# Shaping a minibinder against a universal stress protein

A phenylalanine on a helical stretch, close to the last β-strand of the chain, was the landmark of this site. The target was a universal stress protein from Gammaproteobacteria, and its partner a 63-residue minibinder. All structures and binding effects here were inferred by computation, not observed.

Target sequence: MSYQHILVAVDLSDASHKLIEKAIAQAKPTNSQLSIVFVDEEHIVKDSQEEKRFTQKLQSLAESCDYPITETLIVMGDLHMKVAGLVENKEFDLVVFGHHHNLISRMFSSAPKLVNNVNADLLVVYLDD

Starting binder: SDFDDLLKFLEKYLKKNKNFKKSDLKKAFKKYKDLSIEIEREDGRIIIIMKYGDVLWLIKLKN

Computed backbone of the complex, before any changes:
């Protein structure tokens, strides 16, 4: 499969590097663009000081990669809705997720339209199981 | 890698086979021991769900 622009959704846990390495493995053979997003579903970013701190964490993560990171993004809200919006607005064709919370079951059991709202292929990496 | 080979094989399979069901895919991919394949059909789209090792891949095709 050949992708032009890959989005990686990270939670900034210790496992974020494993997730990005899987995305880099997809990106390298086709020289795909690679971008990273932190989706704050739990509303842990309460003010501009926390936003700056999380932006710095995300930038440090991107700088640690052996692959160019086109963009780092922070958004707040529901993961599937915010990712769907990013895919439409920035034309990502693959989204890479970590699977800490049985995300696949939630995506398919919540409603088929939640899976269908992301107009890109999905790659889910199982973490900490 | 085995996963890269799997994806190339899947791409070739999808080019040749437009009308397939889950049993057809399971037969064609049986040499990949750690592979689980599912198909969902939603709203004029085909979703192929592949689990291989620590990865789950959802591929969305137009019907």
């Amino acid at each position: 499969m050949s992708y032009q622009h890959i989005l990686v959704a990270v939670d900034l846990s210790d496992a974020s590097h494993k997730l990005i390495e899987k995305a880099i493995a997809q990106a390298k053979p086709t020289n795909s663009q690679l971008s990273i997003v932190f989706v704050d579903e739990e509303h842990i970013v309460k003010d501009s000081q926390e936003e700056k701190r999380f932006t710095q964490k995300l930038q440090s993560l991107a700088e640690s990669c052996d692959y160019p990171i086109t963009e780092t993004l922070i958004v707040m809200g529901d993961l599937h809705m915010k990712v769907a919006g990013l895919v439409e607005n920035k034309e990502f064709d693959l989204v890479v997720f970590g699977h800490h919370h049985n995300l696949i079951s939630r995506m398919f059991s919540s409603a088929p339209k939640l899976v269908n709202n992301v107009n890109a292929d999905l790659l889910v990496v199982y973490l900490d199981d | 890698s085995d996963f890269d080979d799997l994806l190339k094989f899947l791409e070739k399979y999808l080019k040749k086979n437009k009308n397939f069901k889950k049993s057809d895919l399971k037969k064609a991919f049986k040499k990949y021991k750690d592979l689980s394949i599912e198909i969902e059909r939603e709203d004029g789209r085909i979703i192929i769900i592949m689990k291989y090792g620590d990865v789950l891949w959802l591929i969305k095709l137009k019907n």

At the start, the binder's third strand paired with the target's last: binder D54, L56 and L58 made backbone hydrogen bonds to target Y126, V124 and L122. Binder I49 rested against the phenylalanine, target F108. Each trial was made from, and compared with, the best design so far, called the parent sequence.

## 1. W57->Y + L58->I

The predicted effect of W57->Y + L58->I was positive, and both third-strand changes were kept. Tyrosine preserved tryptophan's hydrogen bond to target Y3 and its contacts with M1 and L123, but not its packing against Y3 and Q26. Isoleucine stayed paired with target L122 and also reached V115. Elsewhere, binder F3 met target L123, while binder I49 left target F108 and binder L56 left target Y126. A β-branched residue suits a strand, but neither change could be credited alone.

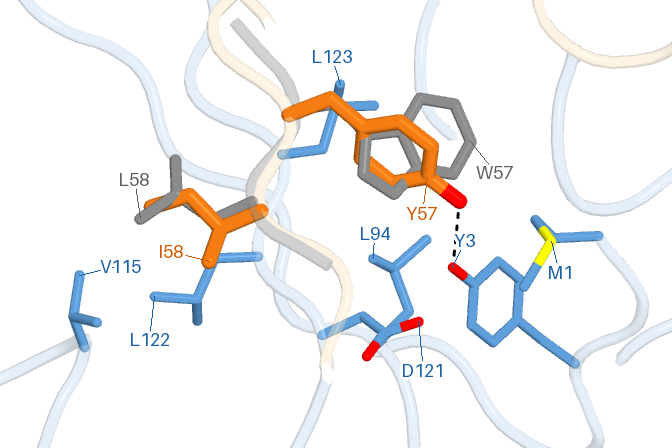
W57->Y + L58->I near target Y3, V115, L122 and L123, with old side chains gray, new ones orange and target residues blue. Each close-up shows one of several predicted models, with close polar atoms joined by dashes; some don't hold up in repeat predictions, and the text doesn't count them.

## 2. D4->V

D4->V was predicted to be neutral and was not kept. From the first helix, aspartate had only grazed target Q26, and valine similarly brushed A25, suggesting a peripheral position.

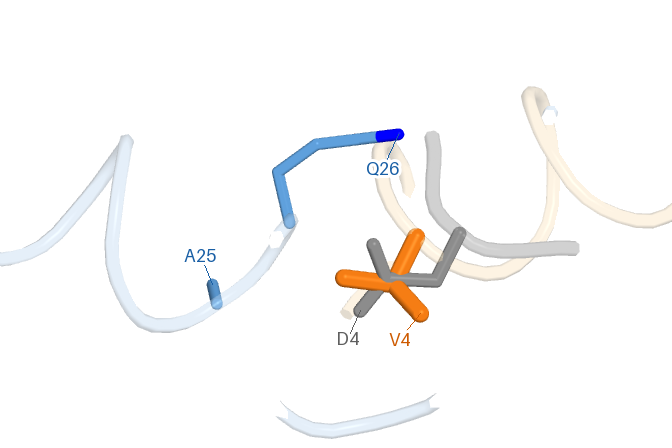
D4->V beside target A25 and Q26.

## 3. Y57->M

With Y57->M, predicted affinity was about the same, so tyrosine stayed. Methionine still lay against target L123, but left M1 and traded the hydrogen bond to Y3 for packing. That bond appeared dispensable.

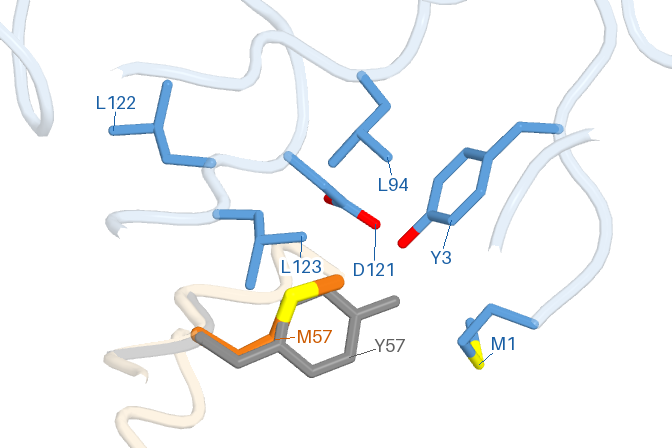
Y57->M with target M1, Y3 and L123.

## 4. I59->V

I59->V was expected to enhance affinity and entered the parent sequence. This third-strand side chain switched from target M1 to D121, and binder E11 replaced Y57 against target M1. Valine keeps the β-branch with less bulk and may have fitted more easily, though the contacts gave no clear reason.

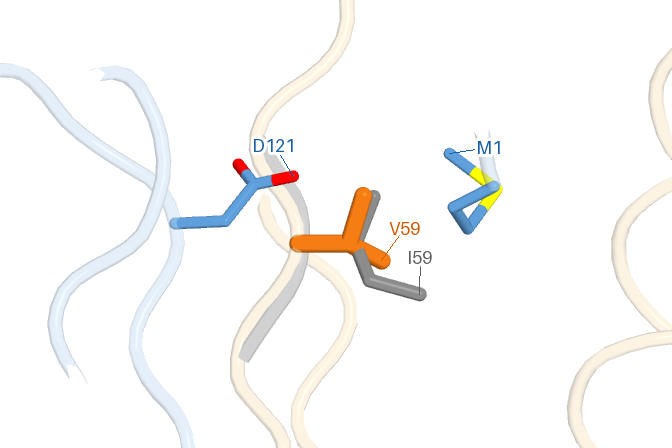
I59->V near target M1 and D121.

## 5. F3->M

Predicted affinity was lower with F3->M, which was dropped. Phenylalanine had reached from the first helix to target L123, whereas methionine found no lasting partner. Binder Y57 gained packing against target M1 and Y3, apparently too little to replace a rigid ring over that leucine.

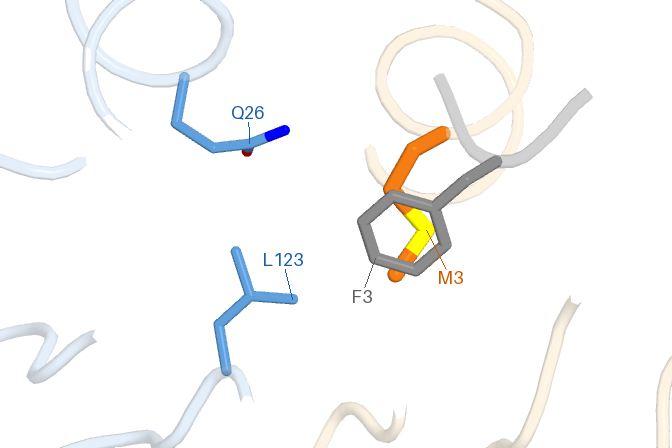
F3->M with target Q26 and L123.

## 6. N17->I

N17->I was predicted to be strongly deleterious. Neither residue at this loop position held any contact with the target, and the loss of packing between binder E11 and target M1 hardly explained so large an effect. Asparagine can adopt backbone angles that isoleucine cannot easily reach, so the binder's own fold may have suffered.

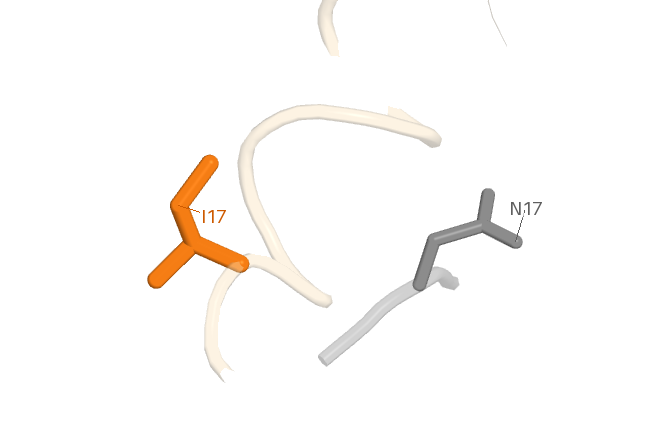
N17->I, with the old binder laid onto the new pose and no target residue near enough to draw.

## 7. V59->D

For V59->D, the predicted effect was strongly negative. Valine had leaned on target D121, and the variant could not be reliably placed on the target. Aspartate would set one negative charge beside another and is a poor strand former, either of which could have undermined the pairing.

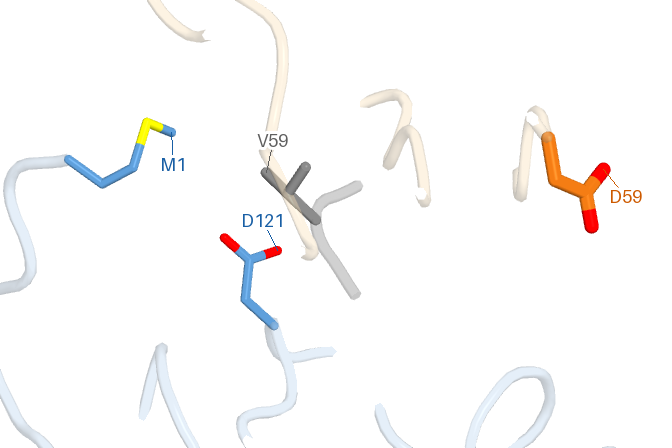
V59->D laid onto the earlier design's pose, near target M1 and D121.

## 8. K60->L

K60->L was predicted to be beneficial and was carried forward. On the third strand, lysine had hydrogen-bonded to the backbone of target V115, V118 and A120. Leucine gave up those bonds, retained the packing against V115 and A120 and the backbone bond to D121, and added contact with N119.

Binder R45 now bonded to the backbone of target V115, while binder S36 and E40 met target F108 and P112, respectively. Leucine probably suited the nonpolar surface around target V115, with the arginine taking over part of lysine's polar role.

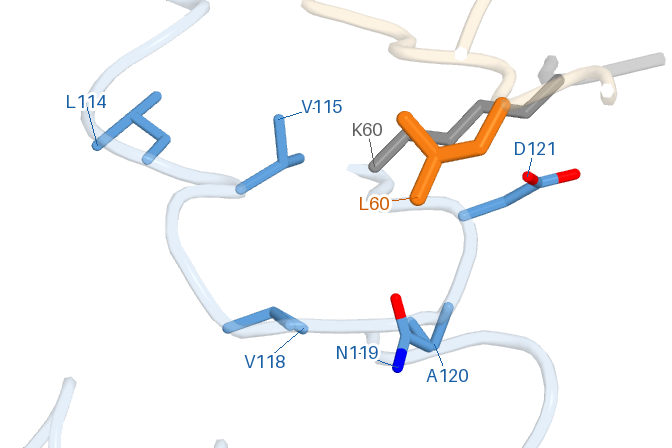
K60->L among target V115, V118, N119, A120 and D121.

## 9. V55->E

V55->E was expected to reduce affinity sharply. Valine, early in the third strand, had covered target L123, and with glutamate no dependable binding arrangement emerged. The likely cost was a charge pressed against a hydrophobic patch.

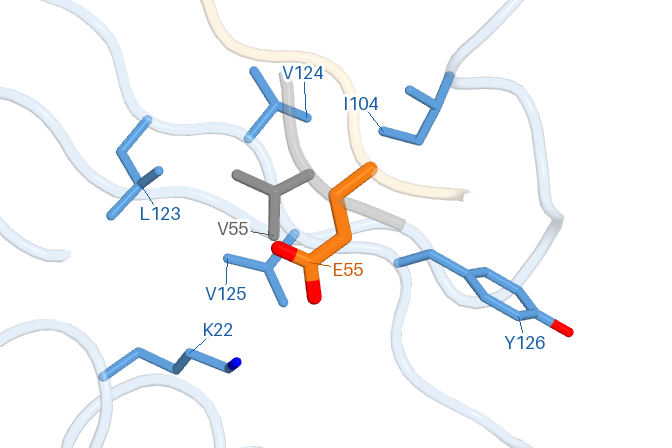
V55->E laid onto the earlier design's pose, near target K22, L123 and V125.

## 10. Y57->M

Tried again in the newer parent sequence, Y57->M left predicted affinity essentially unchanged and was not adopted. The hydrogen bond to target Y3 disappeared while contact with L123 remained. Covering that leucine seemed to be this position's main job.

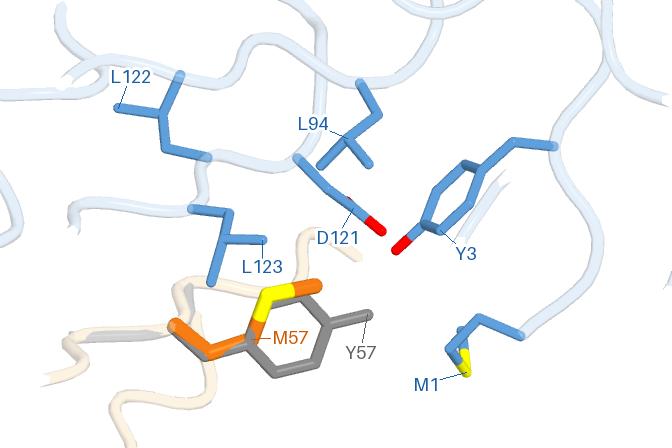
Y57->M beside target Y3 and L123.

## 11. I58->Y

Predicted affinity was far lower after I58->Y. Isoleucine had by now nestled among target A111, L114, V115 and L122. Tyrosine made only glancing contacts and lost the backbone bond to L122. The binder shifted, and its S36, E40 and R45 parted from target F108, P112 and V118. The ring was probably too large for the space between the target's helix and strand.

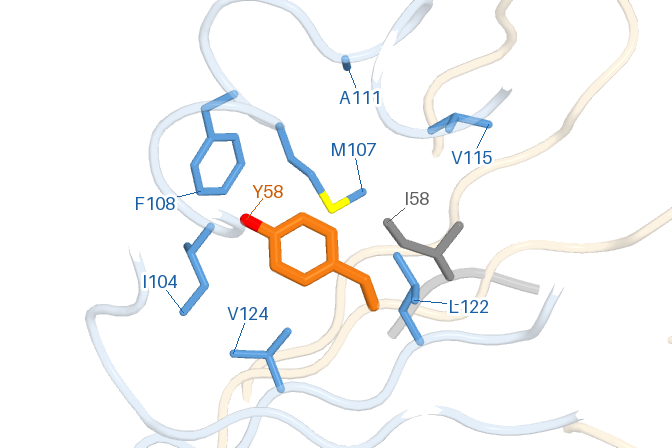
I58->Y with target F108, A111, V115 and L122.

## 12. D54->E

The predicted effect of D54->E was neutral, and aspartate remained. Both loop residues lay against target Y126 and paired with its backbone, and both put a negative charge near target D128. The extra methylene altered none of this.

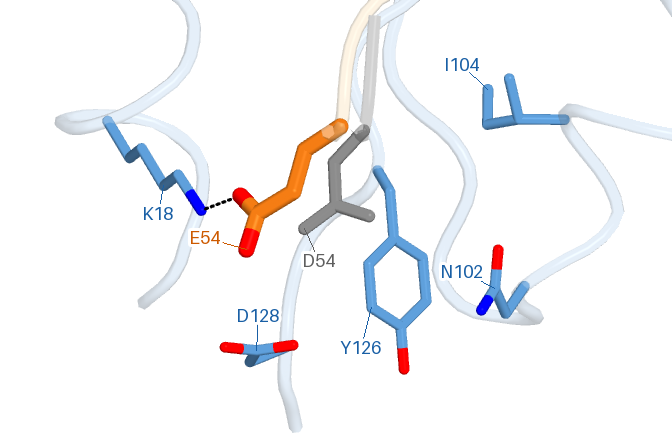
D54->E near target Y126 and D128.

## 13. L56->E

L56->E had a large negative predicted effect. From the third strand, leucine had joined a hydrophobic cluster of target I104, M107, F108 and V124. Glutamate kept the backbone bond to V124 and hydrogen-bonded to Y126, but abandoned the cluster, and the binder's first strand lost its hold on target F108 and P112. A new salt bridge between binder D54 and target K22 apparently could not repay the lost nonpolar burial.

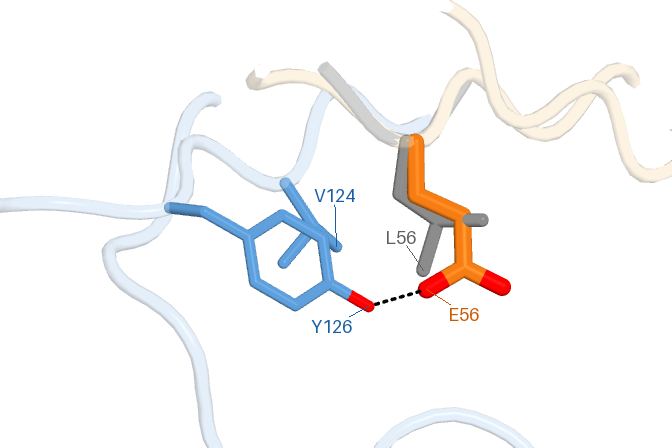
L56->E near target V124 and Y126, with the old binder laid onto the new pose.

## 14. K51->P

K51->P was predicted to be highly deleterious. Lysine had stretched from the second strand across target I104, S105 and F108. Proline made no persistent contact, and the binder docked differently. Either the missing side chain or proline's disruption of the strand could have been responsible.

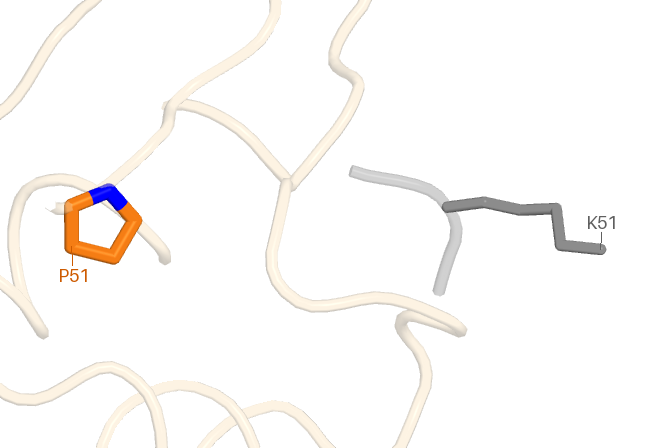
K51->P, with the old binder laid onto the new pose and no target residue within drawing range.

## 15. K51->A

A steep fall in affinity was predicted for K51->A. The contacts with target I104, S105 and F108 vanished, and the binder again sat differently. Because alanine leaves backbone hydrogen bonding possible, this pointed to the loss of the lysine side chain itself.

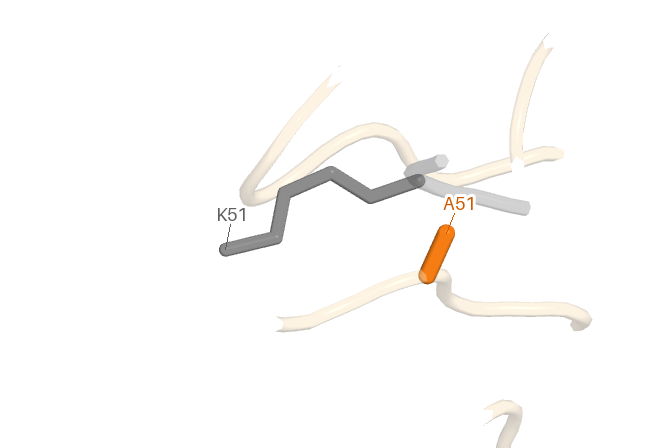
K51->A, with the old binder laid onto the new pose and no target residue close enough to show.

## 16. K51->M

K51->M was expected to reduce affinity greatly, so lysine stayed. Despite its similar length, methionine did not hold lysine's contacts, and binder E40 and I47 left target P112 and V115. Taken with proline and alanine, this suggested that lysine's charged tip mattered, although its contacts did not reveal how.

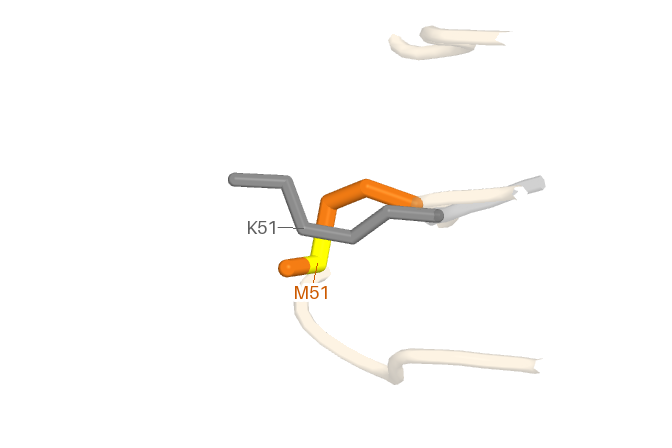
K51->M, with the old binder laid onto the new pose and no target residue nearby to draw.

## The final design

The best design came from trial 8 and carried W57->Y + L58->I + I59->V + K60->L. Its predicted affinity was far higher than the starting binder's, and its interface was modelled with confidence.

Final binder: SDFDDLLKFLEKYLKKNKNFKKSDLKKAFKKYKDLSIEIEREDGRIIIIMKYGDVLYIVLLKN

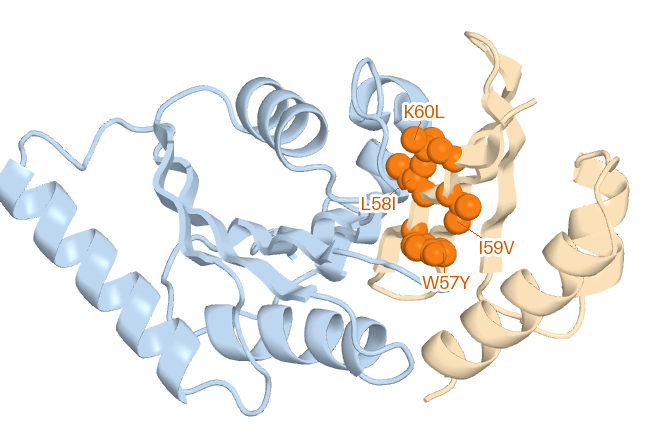
The final complex, with the target pale blue, the binder pale orange and side chains that differ from the start as orange spheres.

## What this target wants from a binder

The predictions favored a strand paired along target D121 to Y126, with hydrophobic side chains on both faces. Facing the target's helical surface, they favored leucine at binder 56 for the cluster around target F108, a compact aliphatic residue such as isoleucine at binder 58, and leucine at binder 60. On the other face, binder F3, V55 and either tyrosine or methionine at 57 covered target L123, and valine suited binder 59. Lysine was preferred at binder 51, and asparagine at 17, away from the interface.

Binder positions 4 and 54 tolerated the changes tried. The predictions argued against acidic residues at binder 55, 56 or 59, a bulky ring at 58, methionine at 3, isoleucine at 17, and proline, alanine or methionine at 51.